# A minibinder for segregation and condensation protein B, side chain by side chain

The target was segregation and condensation protein B from the Mycoplasma mycoides group: MNLQYSAIIEGLLFIYGDDGLSLLDIQSVLENLKPTEIKEIIIELNKKYLADQSTAFCIQTYKKNNYRLQTKPELHPYFAKLEQYNENKKLSHSTIEVLSIIAYKQPITKQSIEEIRNVDCSYQLHKLREKKLIKVIGKDLENNRSNLYAITDNFFKVFNIKGGIEELPVISEQDIKQAIQNNNEQKQAQQAVDLYGNVEDFNLDNQNN

The starting design was a 73-residue minibinder: GNMMVLSLLVALAAALLKAARRNYESDEVDELQRRFNEALKEGDPDKLQYEVYDILAELFDFAERMAEEEARQ

This is the structural model for those sequences.
């Protein structure tokens, strides 16, 4: 009873990371437990983390009855060393991929992003929230009650895009495929001209010196 | 499935390059625009995707540096 419930709660907090979960969210999974029983399990789990110095985690309670898994504060100077060492503040390719999905598919859950990508996106969501480029705007009420993500006003402010999401162009898969095919047809036509005579000079690439 | 992802990346890059060129006079942004245009002309989806990732990373870095400069006065 208690061991399986503890593992389920730990797993839920891991999956939802910095987003965290409310007491009601956890109870929706463990419907046979009272809120006080869930709180007691969380307290015991956190005592276990705090007593074991070989672990990196603790459970933060914030606002009323919201819980999230985070790293122990005393370890943060070590993590900060890696950030300084790399100096690279640039978003990774995978983080940019998640951002572009959210920009055009918002409001969207972590699960839906993962269905598009076929890989976990927990770290990327953390980075994007840390940079204040995305936010949670609600919960998906149909399944899982998972967080819904959206682009922040800060995203638009950074690039001075007024008017919000309506200013982002929509480009379909068909438009991309068509542009690629047209470009290939232009290449084939140019190659044929090159082979058979009158060559139109294709020299637009010499600007990168 | 990843012509959808590619189309989202390309759309985002085009929008952010347009915004950056409108709001900033910068050789760095002009070079990013040139790289974007070259990647589109090449017509290879994989190369386009990789190049657009790099362009977007550099655009966000550029925008953060500009925001920091404005805050410092």
């Amino acid at each position: 009873m208690n061991l399986q419930y503890s593992a389920i709660i730990e797993g839920l907090l891991f999956i939802y990371g910095d987003d965290g979960l409310s007491l009601l969210d956890i109870q929706s999974v463990l419907e046979n437990l009272k809120p006080t029983e869930i709180k007691e399990i969380i307290i015991e789990l956190n005592k276990k983390y705090l007593a074991d110095q070989s672990t990196a985690f603790c459970i933060q309670t914030y606002k009323k009855n919201n819980y999230r898994l985070q790293t122990k504060p005393e370890l943060h100077p070590y993590f900060a060393k890696l950030e300084q060492y790399n100096e690279n503040k640039k978003l990774s390719h995978s983080t940019i991929e998640v951002l572009s999905i959210i920009a055009y598919k918002q409001p969207i859950t972590k699960q839906s992003i993962e269905e598009i990508r076929n890989v976990d996106c927990s770290y990327q969501l953390h980075k994007l929230r840390e940079k204040k480029l995305i936010k949670v705007i609600g919960k998906d009420l149909e399944n899982n009650r998972s967080n819904l993500y959206a682009i922040t006003d800060n995203f638009f402010k950074v690039f001075n895009i007024k008017g919000g999401i309506e200013e982002l162009p929509v480009i379909s898969e068909q438009d991309i495929k068509q542009a690629i095919q047209n470009n290939n047809e232009q290449k084939q036509a140019q190659q044929a001209v090159d082979l058979y005579g009158n060559v139109e000079d294709f020299n637009l690439d010499n600007q990168n010196n | 499935g990843n012509m959808m992802v590619l189309s989202l990346l390309v759309a985002l890059a085009a929008a952010l390059l347009k915004a950056a060129r409108r709001n900033y006079e910068s050789d760095e942004v002009d070079e990013l625009q040139r790289r974007f245009n070259e990647a589109l002309k090449e017509g290879d989806p994989d190369k386009l995707q990789y190049e657009v990732y790099d362009i977007l990373a550099e655009l966000f870095d550029f925008a953060e540096r500009m925001a920091e400069e404005e805050a410092r006065q």

Let's begin with the site. Binder helix 1 ran across target I101, Y104, F159 and the stretch from P169 to K177. Helix 2 reached target N183, while helix 3 extended from target I180, past H93, I96 and E97, to L91 and F159. All structures and outcomes came from a computer's prediction of the interface, and nothing was measured at the bench.

Each round changed the best binder so far, which we'll call the reference, and was judged against it.

## Along helix 3

We started with F60D. The binder's phenylalanine had been nestled among target L91, L99, L133, F155 and F159. The variant was predicted to bind more weakly and was set aside. Of those partners, aspartate kept only L91, though it added a salt bridge to target K131. That ion pair probably could not repay the cost of replacing a large nonpolar group with a charge in a hydrophobic patch.

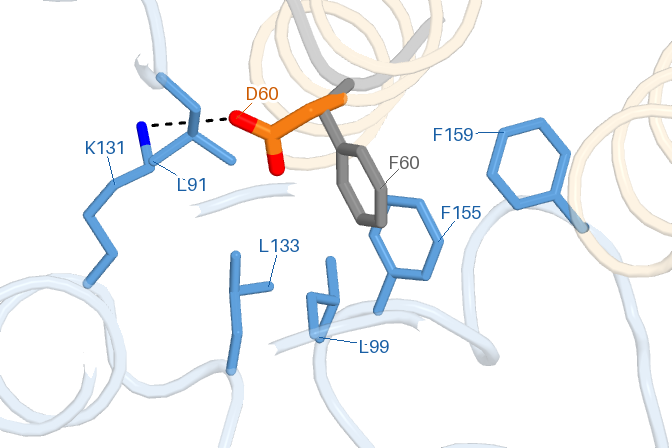
F60D is shown with the old side chain in gray, the new one in orange, and target L91, L99, K131, L133, F155 and F159 in blue. Here and below, any dashes link polar atoms that lie close in one sampled model; the text counts only contacts that most of the models share.

Next came A57Y, at an alanine that lay against target K90. Predicted binding hardly moved, and the reference stood. Despite its size, tyrosine still touched only K90, which suggested that the ring found little extra surface to use.

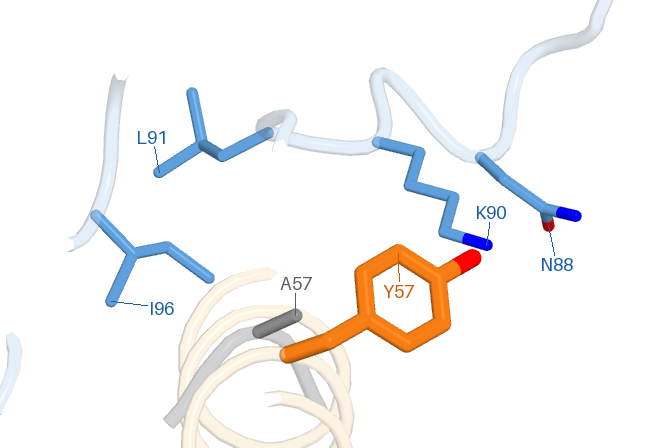
A57Y is shown with target N88, K90, L91 and I96.

P45M replaced a proline at the start of helix 3, where it met target I180. This design was predicted to bind about as tightly, so proline stayed. Methionine kept I180 and also reached target K177, but the longer reach apparently added little.

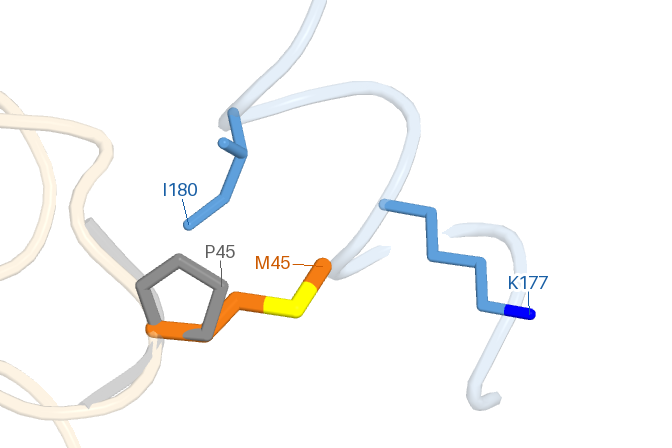
P45M appears beside target K177 and I180.

The substitution Y53L removed a tyrosine that rested on target H93, I96 and E97 and hydrogen-bonded to E97. The prediction was for tighter binding, and this became the reference. Leucine kept the same neighbours without the hydrogen bond, while binder Q49 now bonded to E97 and binder L9 touched it. Perhaps the smaller side chain let those residues settle around the glutamate.

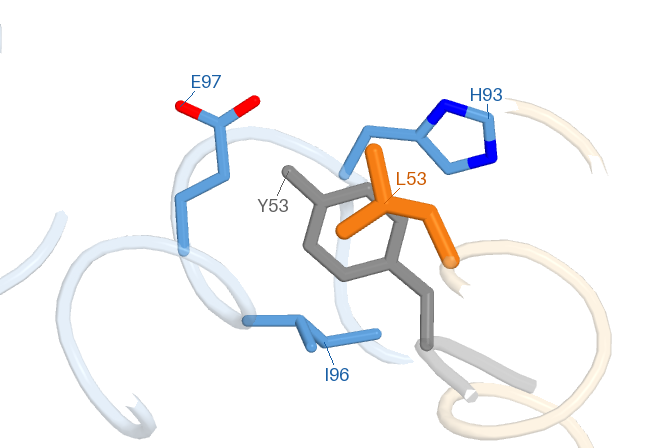
Y53L is shown among target H93, I96 and E97.

## The target helices bearing I180 and V158

On helix 2, K41Y changed a lysine whose backbone hydrogen-bonded to target N183. Binding was predicted to be much the same, and lysine was retained. Tyrosine made the same bond, as one might expect of an interaction that does not use the side chain.

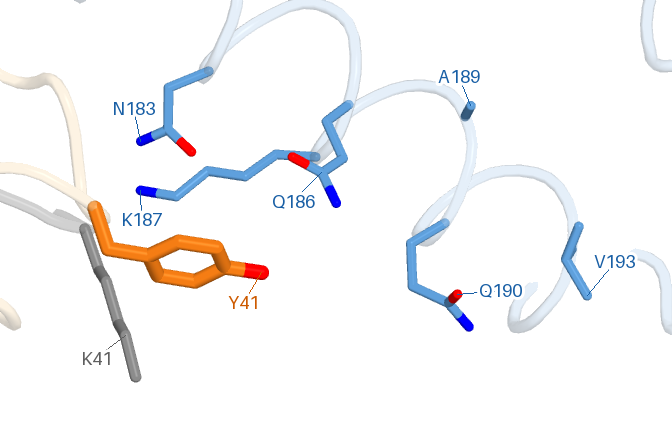
K41Y appears with nearby target residues, including N183, K187 and Q190.

M3F took us to the start of helix 1, where methionine lay along target E173, I176 and K177. The variant was predicted to bind neither more tightly nor more weakly, leaving the reference in place. Phenylalanine held E173 and K177 but lost I176. This position seemed to accept either nonpolar shape.

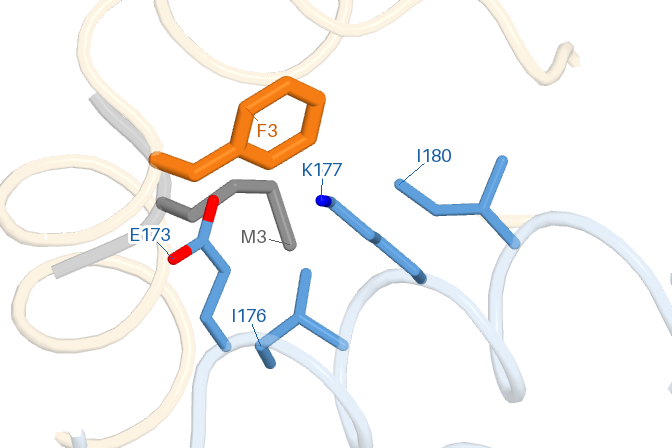
M3F is shown against target E173, I176, K177 and I180.

The next round paired L48M with A67H, near opposite ends of helix 3. The leucine had touched target I180, while the alanine had no consistent partner. With both substitutions, the design was predicted to bind more tightly, and both were carried forward. Methionine stayed on I180, and histidine grazed target K157 and V158. Elsewhere, binder M4 met target E173, binder S7 hydrogen-bonded to the backbone of target I171, and binder E42 formed a salt bridge with target K187. The binder may have seated better overall, but neither substitution could be credited alone.

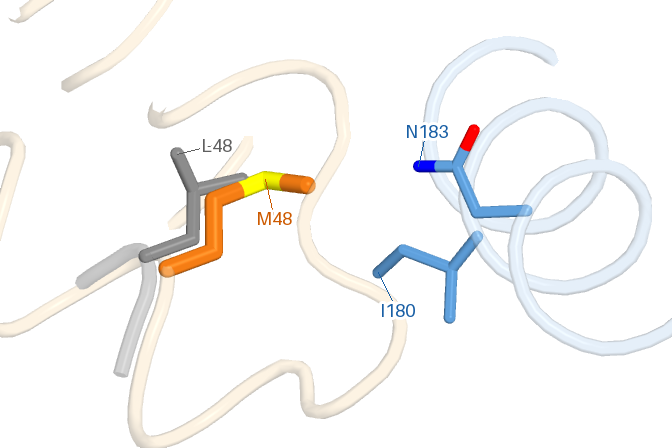
L48M is shown next to target I180 and N183.

Then L53Y and H67A together restored two starting residues. The leucine had contacted target H93, I96 and E97, and the histidine had brushed target K157 and V158. This pair was predicted to bind more weakly, so L53 and H67 remained. Tyrosine regained its hydrogen bond to E97, binder L9 and Q49 lost their hold on that glutamate, and alanine made no lasting contact. This fitted the idea that tyrosine kept its neighbours from E97, although removing histidine may also have mattered.

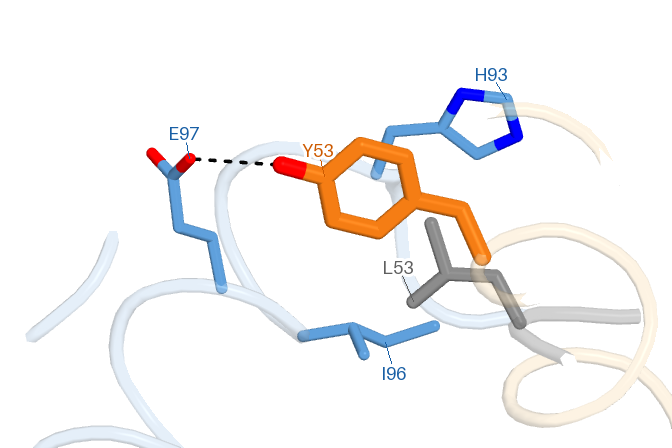
L53Y appears with target H93, I96 and E97.

H67E changed only the histidine, with its light touch on target K157 and V158. Predicted binding held level, and histidine was kept. Glutamate skimmed the same residues and target N154, without forming a salt bridge to K157. Such a glancing position was probably fairly indifferent to charge.

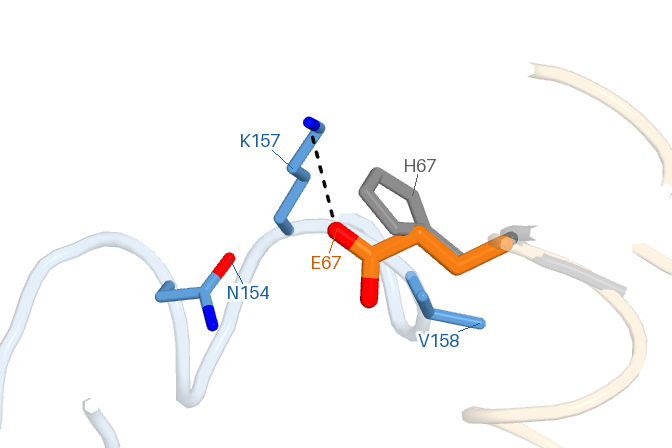
H67E is shown near target N154, K157 and V158.

## The target's F159 patch and its polar contacts

Back on helix 1, A20L enlarged an alanine that touched target F159. The design was predicted to bind about as tightly as the reference, which stood. Leucine also touched F159, while binder A19 lost target I161. Any benefit from the added bulk may have been offset next door.

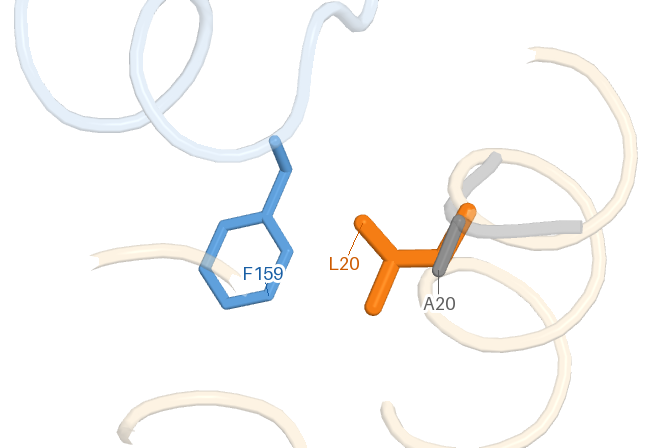
A20L is shown beside target F159.

N23S and Q49H came together. The asparagine had lain against target N160, hydrogen-bonding to it and to the backbone of target F159, and the glutamine had bonded to target E97. There was no clear change in predicted binding, and neither substitution was adopted. Serine kept the N160 interactions but lost the F159 bond, while histidine still bonded to E97. Both replacements appeared able to do much of the same polar work.

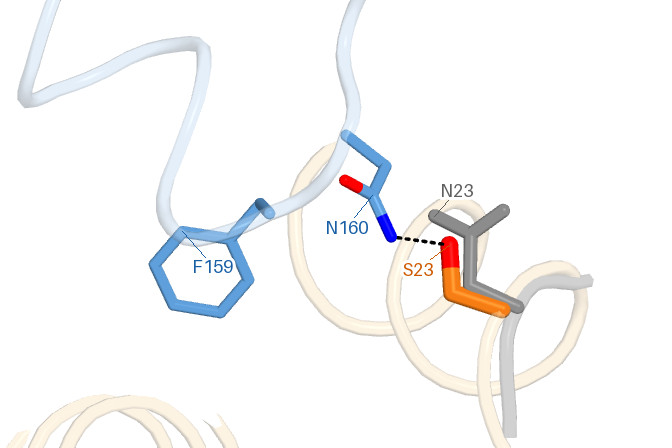
N23S appears with target F159 and N160.

D54E lengthened an aspartate that hydrogen-bonded to target H93. The variant was predicted to bind with similar strength, so aspartate stayed. Glutamate preserved the bond and also leaned against H93. Either acid seemed long enough to reach the histidine.

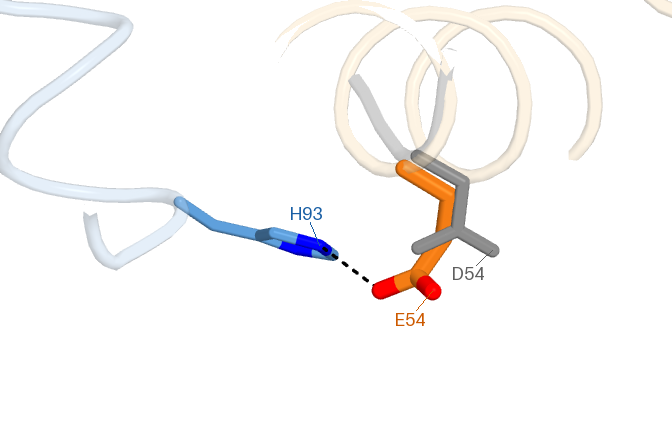
D54E is shown with target H93.

## Hydrophobic surfaces and the loop after helix 2

V10F put a ring in place of a helix 1 valine that sat against target I176. This design was predicted to bind more weakly, and valine was kept. Phenylalanine still met I176, but binder L8 lost target S100, binder L9 lost target E97, and the backbone of binder L40 lost its bond to target N183. The extra bulk may have nudged the helices out of position.

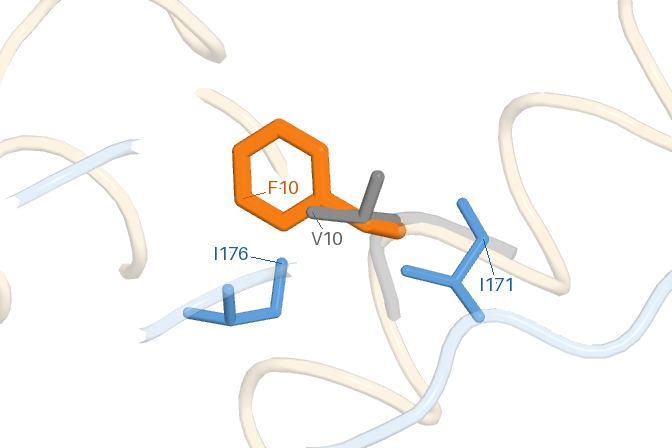
V10F appears beside target I171 and I176.

With F60I we returned to the binder's phenylalanine, then in contact with target L91, L99, F155 and F159. The variant was predicted to bind more tightly and took over as the reference. Isoleucine kept L91 and F159, gave up L99 and F155, and picked up target I96. Among other shifts, binder M4 reached target K105, binder Y24 hydrogen-bonded to target N160, and binder N23 switched from the backbone of F159 to that of N160. Taken with the aspartate result, this suggested that the patch needed a nonpolar side chain, and that a compact, branched one fitted better than a ring.

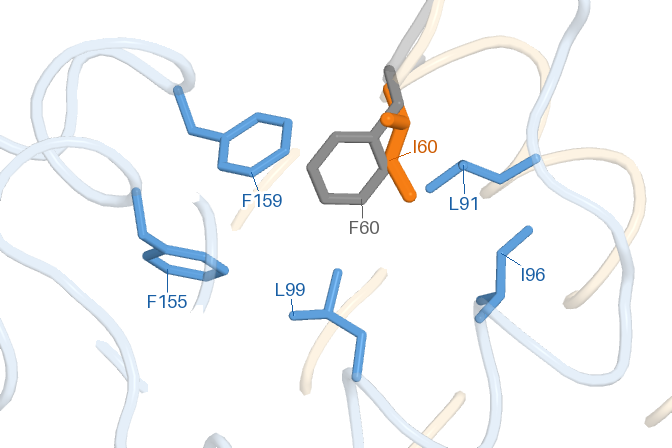
F60I is shown among target L91, I96, L99, F155 and F159.

G43P altered the loop between helices 2 and 3, where the glycine's backbone hydrogen-bonded to target N184. Weaker binding was predicted, and glycine remained. Proline touched target N183 and N184, but the bond was gone, and more distant contacts were reshuffled. Proline has no backbone NH and cannot adopt many of glycine's conformations, either of which could have upset this loop.

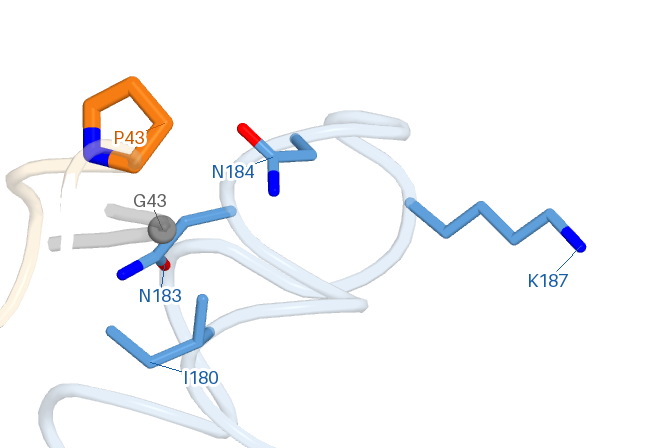
G43P appears with target I180, N183, N184 and K187.

## The interface as a whole

The best design carried L48M, Y53L, F60I and A67H, and was predicted to bind far more tightly than the starting one: GNMMVLSLLVALAAALLKAARRNYESDEVDELQRRFNEALKEGDPDKMQYEVLDILAELIDFAERMHEEEARQ

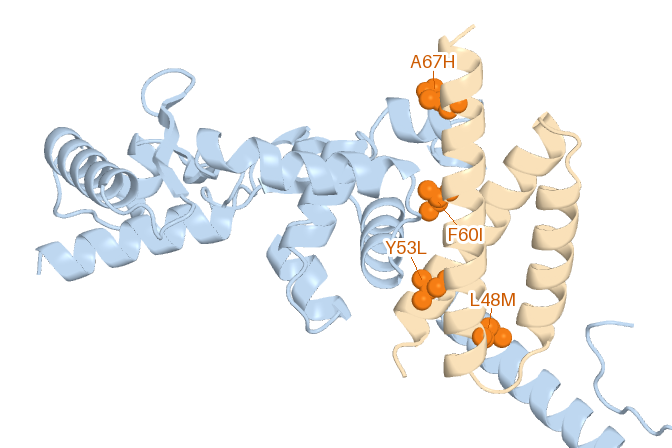
The whole final complex is shown with the target in pale blue, the binder in pale orange, and the side chains that differ from the start as orange spheres.

So what did this target want? The predictions favored a long nonpolar face with polar edges. On helix 1, binder L8, A11 and L12 covered the surface around target S100 and Y104, while binder M3, L6 and V10 met target I176. On helix 3, they favored medium-sized aliphatic side chains: leucine at binder position 53, against target H93, I96 and E97, and isoleucine at 60, against target L91, I96 and F159. Binder M48 and H67 were favored as a pair.

Around that face, the modelled interface used hydrogen-bonding side chains at binder positions 23, 49 and 54, facing target N160, E97 and H93 respectively, and the polar alternatives tried did about as well. Larger side chains at binder positions 3, 20, 41, 45 and 57 brought no predicted gain. What the predictions argued against was aspartate at binder position 60, a bulky ring at 10, and proline in place of the loop glycine at 43.